Improving a minibinder one mutation at a time

The target is a polymerase/histidinol phosphatase N-terminal domain-containing protein from Eubacteriales.

Target sequence: MDLKAFAVDLHIHSCLSPCGDLDMTPNNIVNMSLLKGLDAIAVADHNSGRNLPAVAKVARKSGLTLVPGIEVNTKEEIHALAYFNRVEDAMELGEHLYKKLPDIKNDEKLFGQQLELNEFDEESGKVDKLLINAVDITINRLDELVKGLGGIIVPAHIDRRSFSIVSNLGFIPDELDIKTVELSSMYKKGQNPLIDMIAAKYRILRSSDAHYLHQILEREFFMHLDENTPEAIIGKLKEGKQKAEDL

Starting binder sequence: MSREEARRFFTELFARLDKKDLRKLVREFLREFAEEYVRLRAEGERSRRAEEALKELFDVIMDAFIERMRE

Modelled complex:
């Protein structure tokens, strides 16, 4: 099969994330992504997938591909994106993480609201525990859980000075068998020689880390796939760096 | 209507709405624009000018919305 170029943004926060804008609703995210000309997105809220069912329903109705995701904050305070073929698998991880989150209530004035919405952008609930805390799970254990659910982890924004595997560990451990890493969309080769050296070993994912609607990517990052499906996207992330195909 | 005239129009309109009503209105704009954009894009080159005009109008509306919500 011939590979085609698909415009993607695989790191978007909904209004479930306390730092996410209130307008990051299931419908607004999907409609903005379509207007930006994206072929596929991933919503990856902090430590939870509770808005994924609503986003998935809206995306399916609109013909936009959704890769279910969660941005996990591990015990080491490393952000790792977890991607899944199915919403159900992301929800299973999300509930496991919720049990391992510190039992600390969200304070909306300090952190923002953690809104659970339905497919009509109607509030169906709020998440009680503060979602941005480090979960009592190591990155190694997370990798095991995600792989067991048929998914993959991608270390998030390795160029960042905090909450990245590089900033907190100084390297990417070999035992994790990482294939793909995320660089911030604003990162430019040459800014940090250590990051450039590390990134050269992996497939590079670039994403918005959007918390506001306008931050969702334009058609500026592409994946070459035989079809526009979560399975094909995750398959490419699992293959990692094959050739110089991402120039 | 020029881009600057459109921006001024929406900026003034949005200033008169409370934020709750504005969010509701912009959500409807997003839905309608997304439906039309997808249709025009599927028509390819024949509808290229219309597609570009719709995107430009949408960008103006979103800029005005963002500005209002920062207030």
């Amino acid at each position: 099969m011939d590979l085609k170029a698909f415009a993607v943004d695989l790191h978007i926060h909904s209004c479930l994330s306390p730092c996410g804008d209130l307008d990051m609703t299931p419908n607004n995210i999907v409609n903005m992504s379509l207007l930006k000309g994206l072929d596929a997105i991933a919503v990856a809220d902090h430590n939870s997938g509770r808005n994924l069912p609503a986003v998935a329903k809206v995306a399916r109705k609109s013909g936009l591909t959704l890769v279910p995701g969660i941005e996990v904050n591990t015990k080491e305070e490393i952000h790792a994106l977890a991607y899944f073929n199915r919403v159900e698998d992301a929800m299973e991880l999300g509930e496991h993480l919720y049990k391992k989150l510190p039992d600390i209530k969200n304070d909306e004035k300090l952190f923002g609201q953690q809104l659970e919405l339905n497919e009509f952008d109607e509030e169906s609930g709020k998440v009680d525990k503060l979602l941005i805390n480090a979960v009592d799970i190591t990155i190694n254990r997370l990798d095991e859980l995600v792989k067991g659910l048929g998914g993959i982890i991608v270390p998030a924004h390795i160029d960042r000075r905090s909450f990245s595997i590089v900033s907190n560990l100084g390297f990417i451990p070999d035992e994790l068998d990482i294939k793909t890493v995320e660089l911030s969309s604003m990162y430019k080769k040459g800014q940090n020689p250590l990051i450039d050296m590390i990134a050269a070993k992996y497939r590079i994912l670039r994403s918005s880390d959007a918390h506001y609607l306008h931050q969702i990517l334009e058609r500026e990052f592409f994946m070459h796939l035989d079809e526009n499906t979560p399975e094909a996207i995750i398959g490419k992330l699992k293959e990692g760096k094959q050739k110089a195909e991402d120039l | 209507m020029s881009r600057e005239e459109a921006r001024r129009f929406f900026t003034e309109l949005f200033a008169r709405l409370d934020k709750k009503d504005l969010r509701k209105l912009v959500r409807e704009f997003l839905r309608e624009f997304a439906e039309e954009y997808v249709r025009l894009r599927a028509e390819g080159e024949r509808s290229r000018r219309a597609e570009e005009a719709l995107k430009e109008l949408f960008d103006v509306i979103m800029d005005a919305f963002i500005e209002r919500m920062r207030e």

Every structure and every verdict on binding here comes from computational prediction, not from measurement.

Step 1. Swapping in M62L is predicted to make the binder much stronger. Met62, on the binder's third helix, packs against target Met32. Leucine keeps that contact and adds target His214, while binder Tyr37 gains a contact with target Gly37. Engaging His214 is a plausible source of the gain. The M62L design becomes the running best.

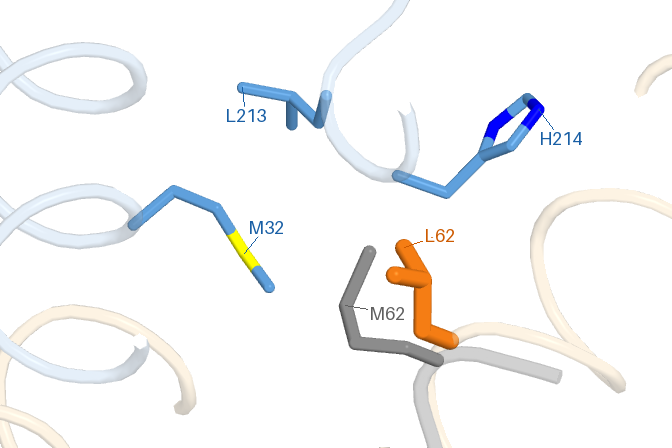
M62L near target Met32, Leu213 and His214, with the old side chain in gray, the new one in orange and target residues in blue. Here and below, any dashes link polar atoms that lie close in one sampled model; some don't hold up in repeat predictions, and the text doesn't count them.

Step 2. The predicted result for A34V is a large setback. Ala34, on the binder's second helix, rests against target Asn31. With valine, the complex cannot be modelled reliably, so there are no new contacts to interpret. One possibility is that the space fits a methyl group but not a branched side chain. Alanine stays.

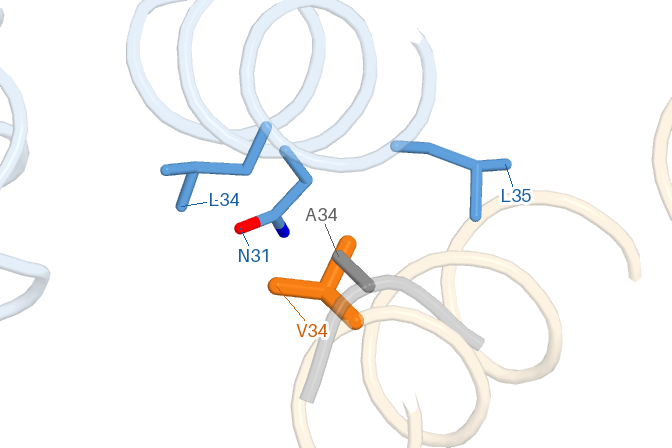
A34V beside target Asn31, Leu34 and Leu35.

Step 3. The R27S variant, built from the running best, is predicted to be the stronger binder. Arg27, on the binder's second helix, packs against target Asp121 and forms a salt bridge with it. Serine gives this up and hydrogen-bonds to target Asn28. A neutral polar group paired with that amide appears to be worth more here than the charge pair. R27S joins M62L in the running best.

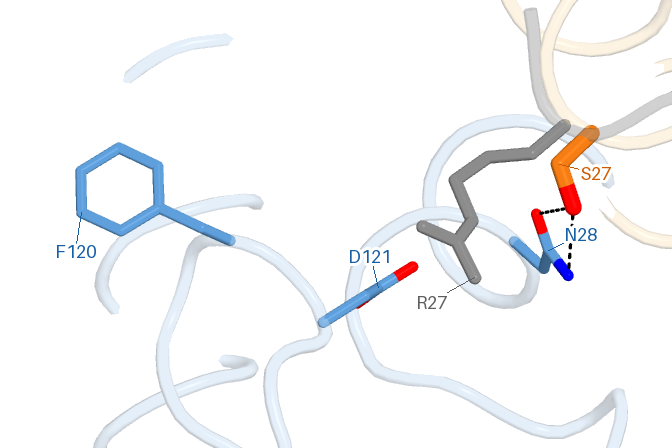
R27S with target Asn28, Phe120 and Asp121.

Step 4. When K55R is introduced into the running best, predicted binding is essentially unchanged. Lys55, on the binder's third helix, lies against target Leu35 and forms a salt bridge with target Glu218. Arginine does both jobs, though its charge also comes near the positive target Lys36. Either long, basic side chain seems adequate, and lysine is retained.

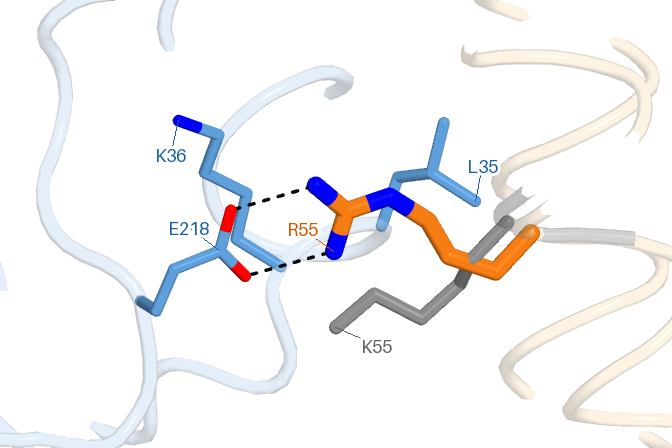
K55R among target Leu35, Lys36 and Glu218.

Step 5. Computed against the updated running best, A34V is strongly negative for binding. Where binder Ala34 touches only target Asn31, valine also meets target Leu34 and Leu35. Its neighbors shift their contacts: binder Phe33 loses target Leu35, binder Val38 loses target Leu34, and binder Tyr37 trades target Gly37 for Leu34. The extra bulk probably keeps the helix from seating closely, showing how a residue can gain contacts at the expense of the whole interface. The mutation is dropped.

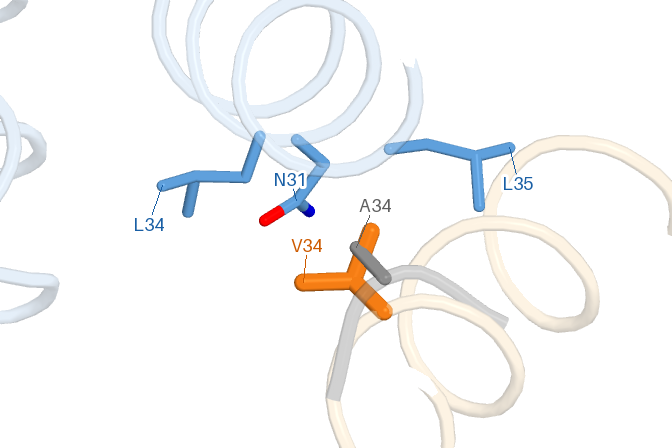
A34V and the target residues Asn31, Leu34 and Leu35.

Step 6. Swapping in R31Q is expected to leave the binder about as strong as the running best. Arg31, on the binder's second helix, only grazes target Asn31, and glutamine does the same. With so little contact, the charge apparently matters little. Arginine remains.

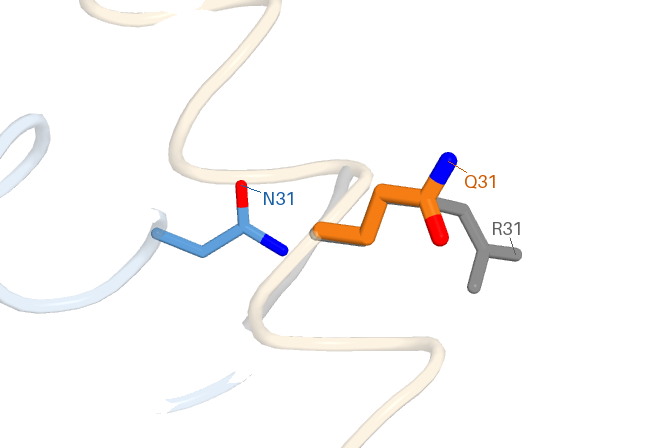
R31Q next to target Asn31.

Step 7. For L62P, the prediction is a major setback. Binder Leu62 packs against target His214, whereas the proline variant yields no trustworthy arrangement of the complex. Proline lacks the backbone NH needed for helical hydrogen bonding, so it may distort the third helix as well as removing the reach toward His214. Leucine is kept.

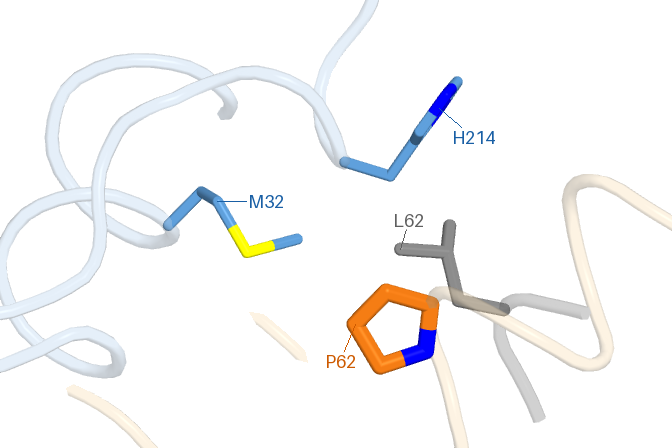
L62P with target Met32 and His214.

Step 8. The F29I variant is predicted to be neither stronger nor weaker than the running best. Position 29 lies on the binder's second helix, but neither phenylalanine nor isoleucine makes lasting contact with the target. Exchanging one hydrophobic residue for another here seems to leave the binding face undisturbed. The mutation is not adopted.

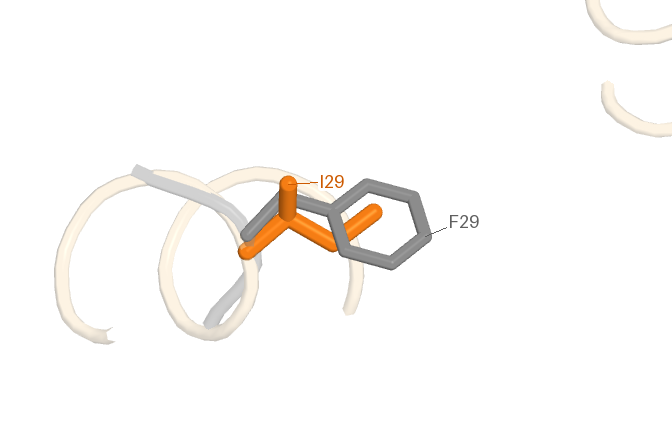
F29I, with no target residue near enough to be drawn.

Step 9. When L62E enters the running best, modelled binding stays about the same. Like binder Leu62, glutamate packs against target His214, and it also hydrogen-bonds to that residue's backbone. The new bond may offset the cost of taking a carboxylate partly out of water. Position 62 therefore need not be hydrophobic; what leucine and glutamate share is contact with His214. Leucine stays.

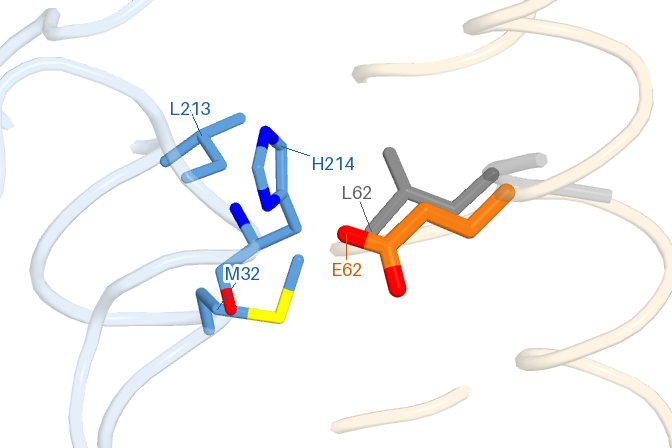
L62E near target Met32, Leu213 and His214.

Step 10. The computed outcome for S27Q, relative to the running best, is flat. Binder Ser27 hydrogen-bonds to target Asn28. Glutamine preserves that bond, packs against the same residue and adds a hydrogen bond to target Asp121, while binder Arg41 comes to rest on target Arg219. These extras bring no net benefit, which suggests that the shared bond to Asn28 is what counts. Serine is retained.

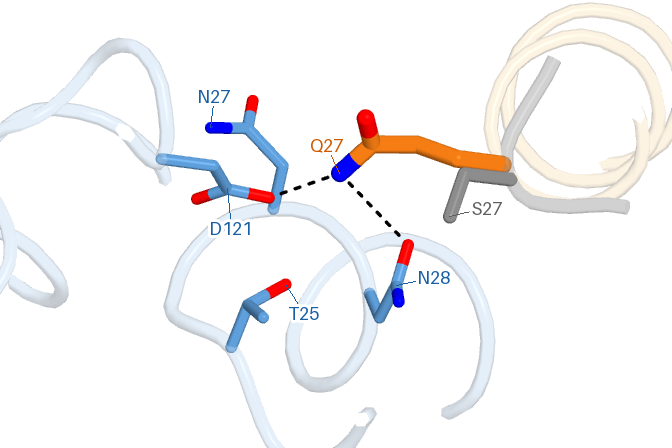
S27Q with target Thr25, Asn27, Asn28 and Asp121.

Step 11. Swapping in R23K is predicted to weaken the binder greatly. Arg23, on the binder's second helix, packs against target Asp23 and forms a salt bridge with it. Lysine keeps the packing but not the bridge. Binder Phe65 also loses target Asp23, although binder Tyr37 picks up target Leu34. Positive charge alone seems insufficient: arginine reaches farther, and its flat guanidinium group can offer a carboxylate two hydrogen bonds at once. The mutation is discarded.

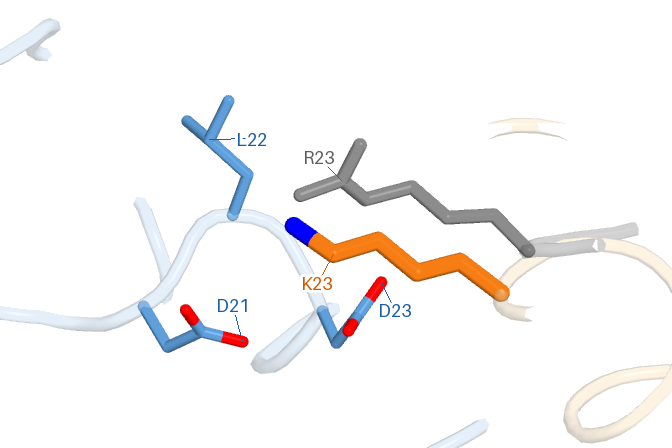
R23K beside target Asp21, Leu22 and Asp23.

Step 12. The prediction for R23A is a severe setback. Alanine has neither the charge nor the length of binder Arg23, so the salt bridge disappears and only a glancing contact with target Asp23 remains. Together with the lysine result, this points to the arginine salt bridge as an anchor of the interface. Arginine stays.

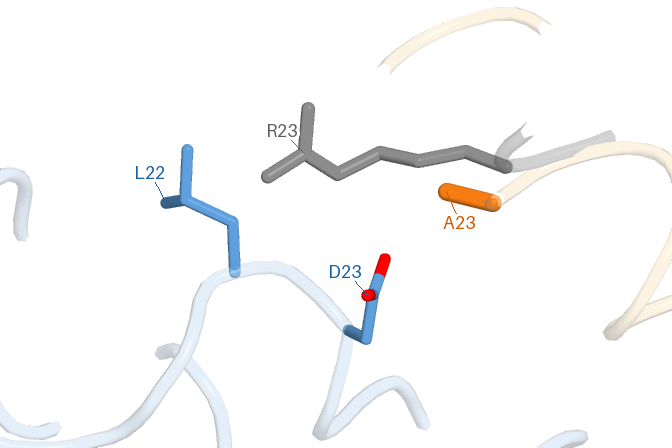
R23A with target Leu22 and Asp23.

Step 13. Built from the running best, the F65H variant is the stronger binder in the prediction. Phe65, on the binder's third helix, sets a nonpolar ring against target Asp23. Histidine keeps the packing and adds a hydrogen bond to that residue. Binder Arg23 also gains a salt bridge to target Asp21, and binder Tyr37 a contact with target Leu34. A polar ring probably suits this acidic loop better than a purely hydrocarbon one. F65H is carried forward with R27S/M62L.

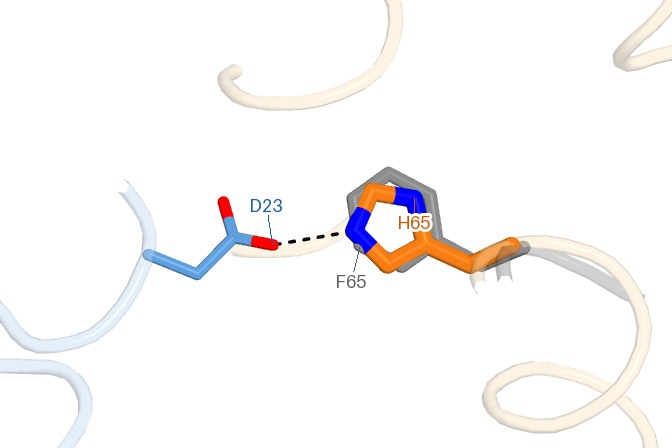
F65H next to target Asp23.

Step 14. When A64V is added to the running best, expected binding hardly changes. Position 64, on the binder's third helix, has no consistent contact with the target as either alanine or valine. The substitution that is so costly at binder position 34 is tolerated here, presumably because it has no target surface to crowd. Alanine remains.

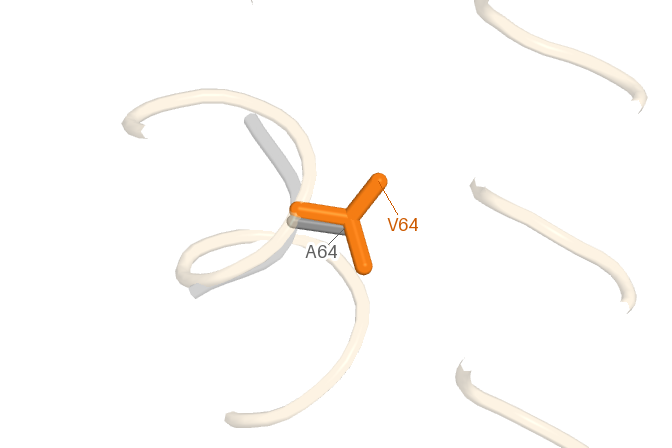
A64V, with no target residue within drawing range.

Step 15. Computed against the running best, S27L is sharply negative for binding. Leucine cannot make the hydrogen bond that binder Ser27 forms with target Asn28, and it merely brushes target Asp23, Asn28 and Leu213. Binder Arg23 loses its salt bridge to target Asp21 and its packing on target Leu22. Binder Tyr37 loses target Gly37, while binder Ala34 gains target Leu35. Since the similarly sized glutamine is tolerated, lost polarity is a likelier cause than bulk. Serine is kept.

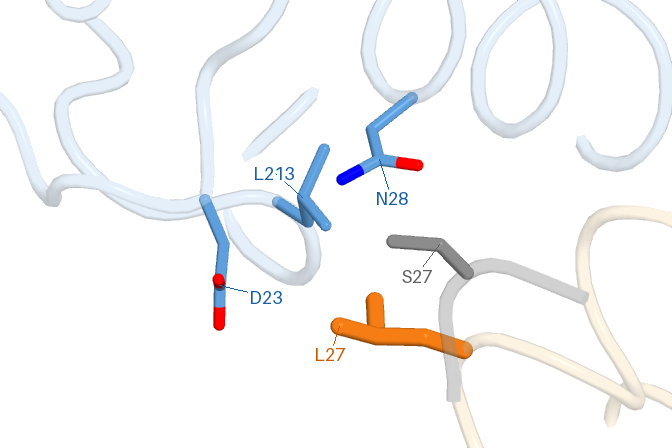
S27L among target Asp23, Asn28 and Leu213.

The best design overall carries R27S/M62L/F65H. It is predicted to bind far better than the starting design, and its interface is modelled with confidence.

Final binder sequence: MSREEARRFFTELFARLDKKDLRKLVSEFLREFAEEYVRLRAEGERSRRAEEALKELFDVILDAHIERMRE

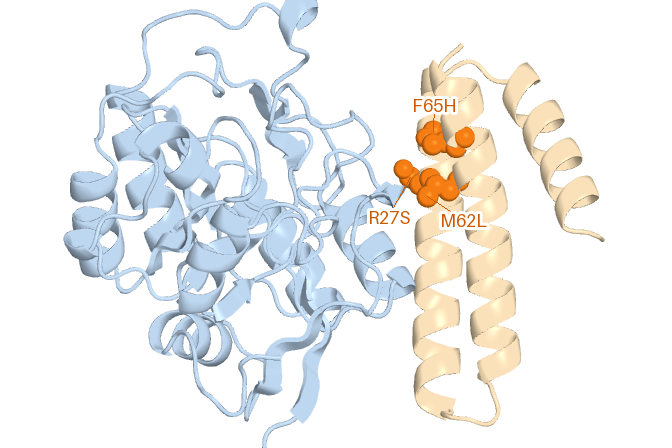
The whole final complex, with the target in pale blue, the binder in pale orange and the side chains changed from the start as orange spheres.

At the target's acidic loop, the predictions favor arginine at binder position 23, bridging target Asp21 and Asp23, and histidine at binder position 65, packing and hydrogen-bonding against target Asp23. Target Asn28 calls for a neutral hydrogen-bonding partner, serine or glutamine, at binder position 27. Binder position 62 does best with a side chain that reaches target His214, whether leucine or glutamate, and binder position 55 accepts either lysine or arginine opposite target Glu218.

Binder Leu30, Phe33, Tyr37, Val38 and Phe58 form a largely hydrophobic face over the target helix bearing Met32, Leu34 and Leu35, though their individual importance is untested. Within that face, the predictions favor keeping binder Ala34 small. On the binder, they argue against valine at 34, lysine or alanine at 23, leucine at 27 and proline at 62, and they show little to gain from the substitutions tried at 29, 31 and 64, which make little or no contact with the target.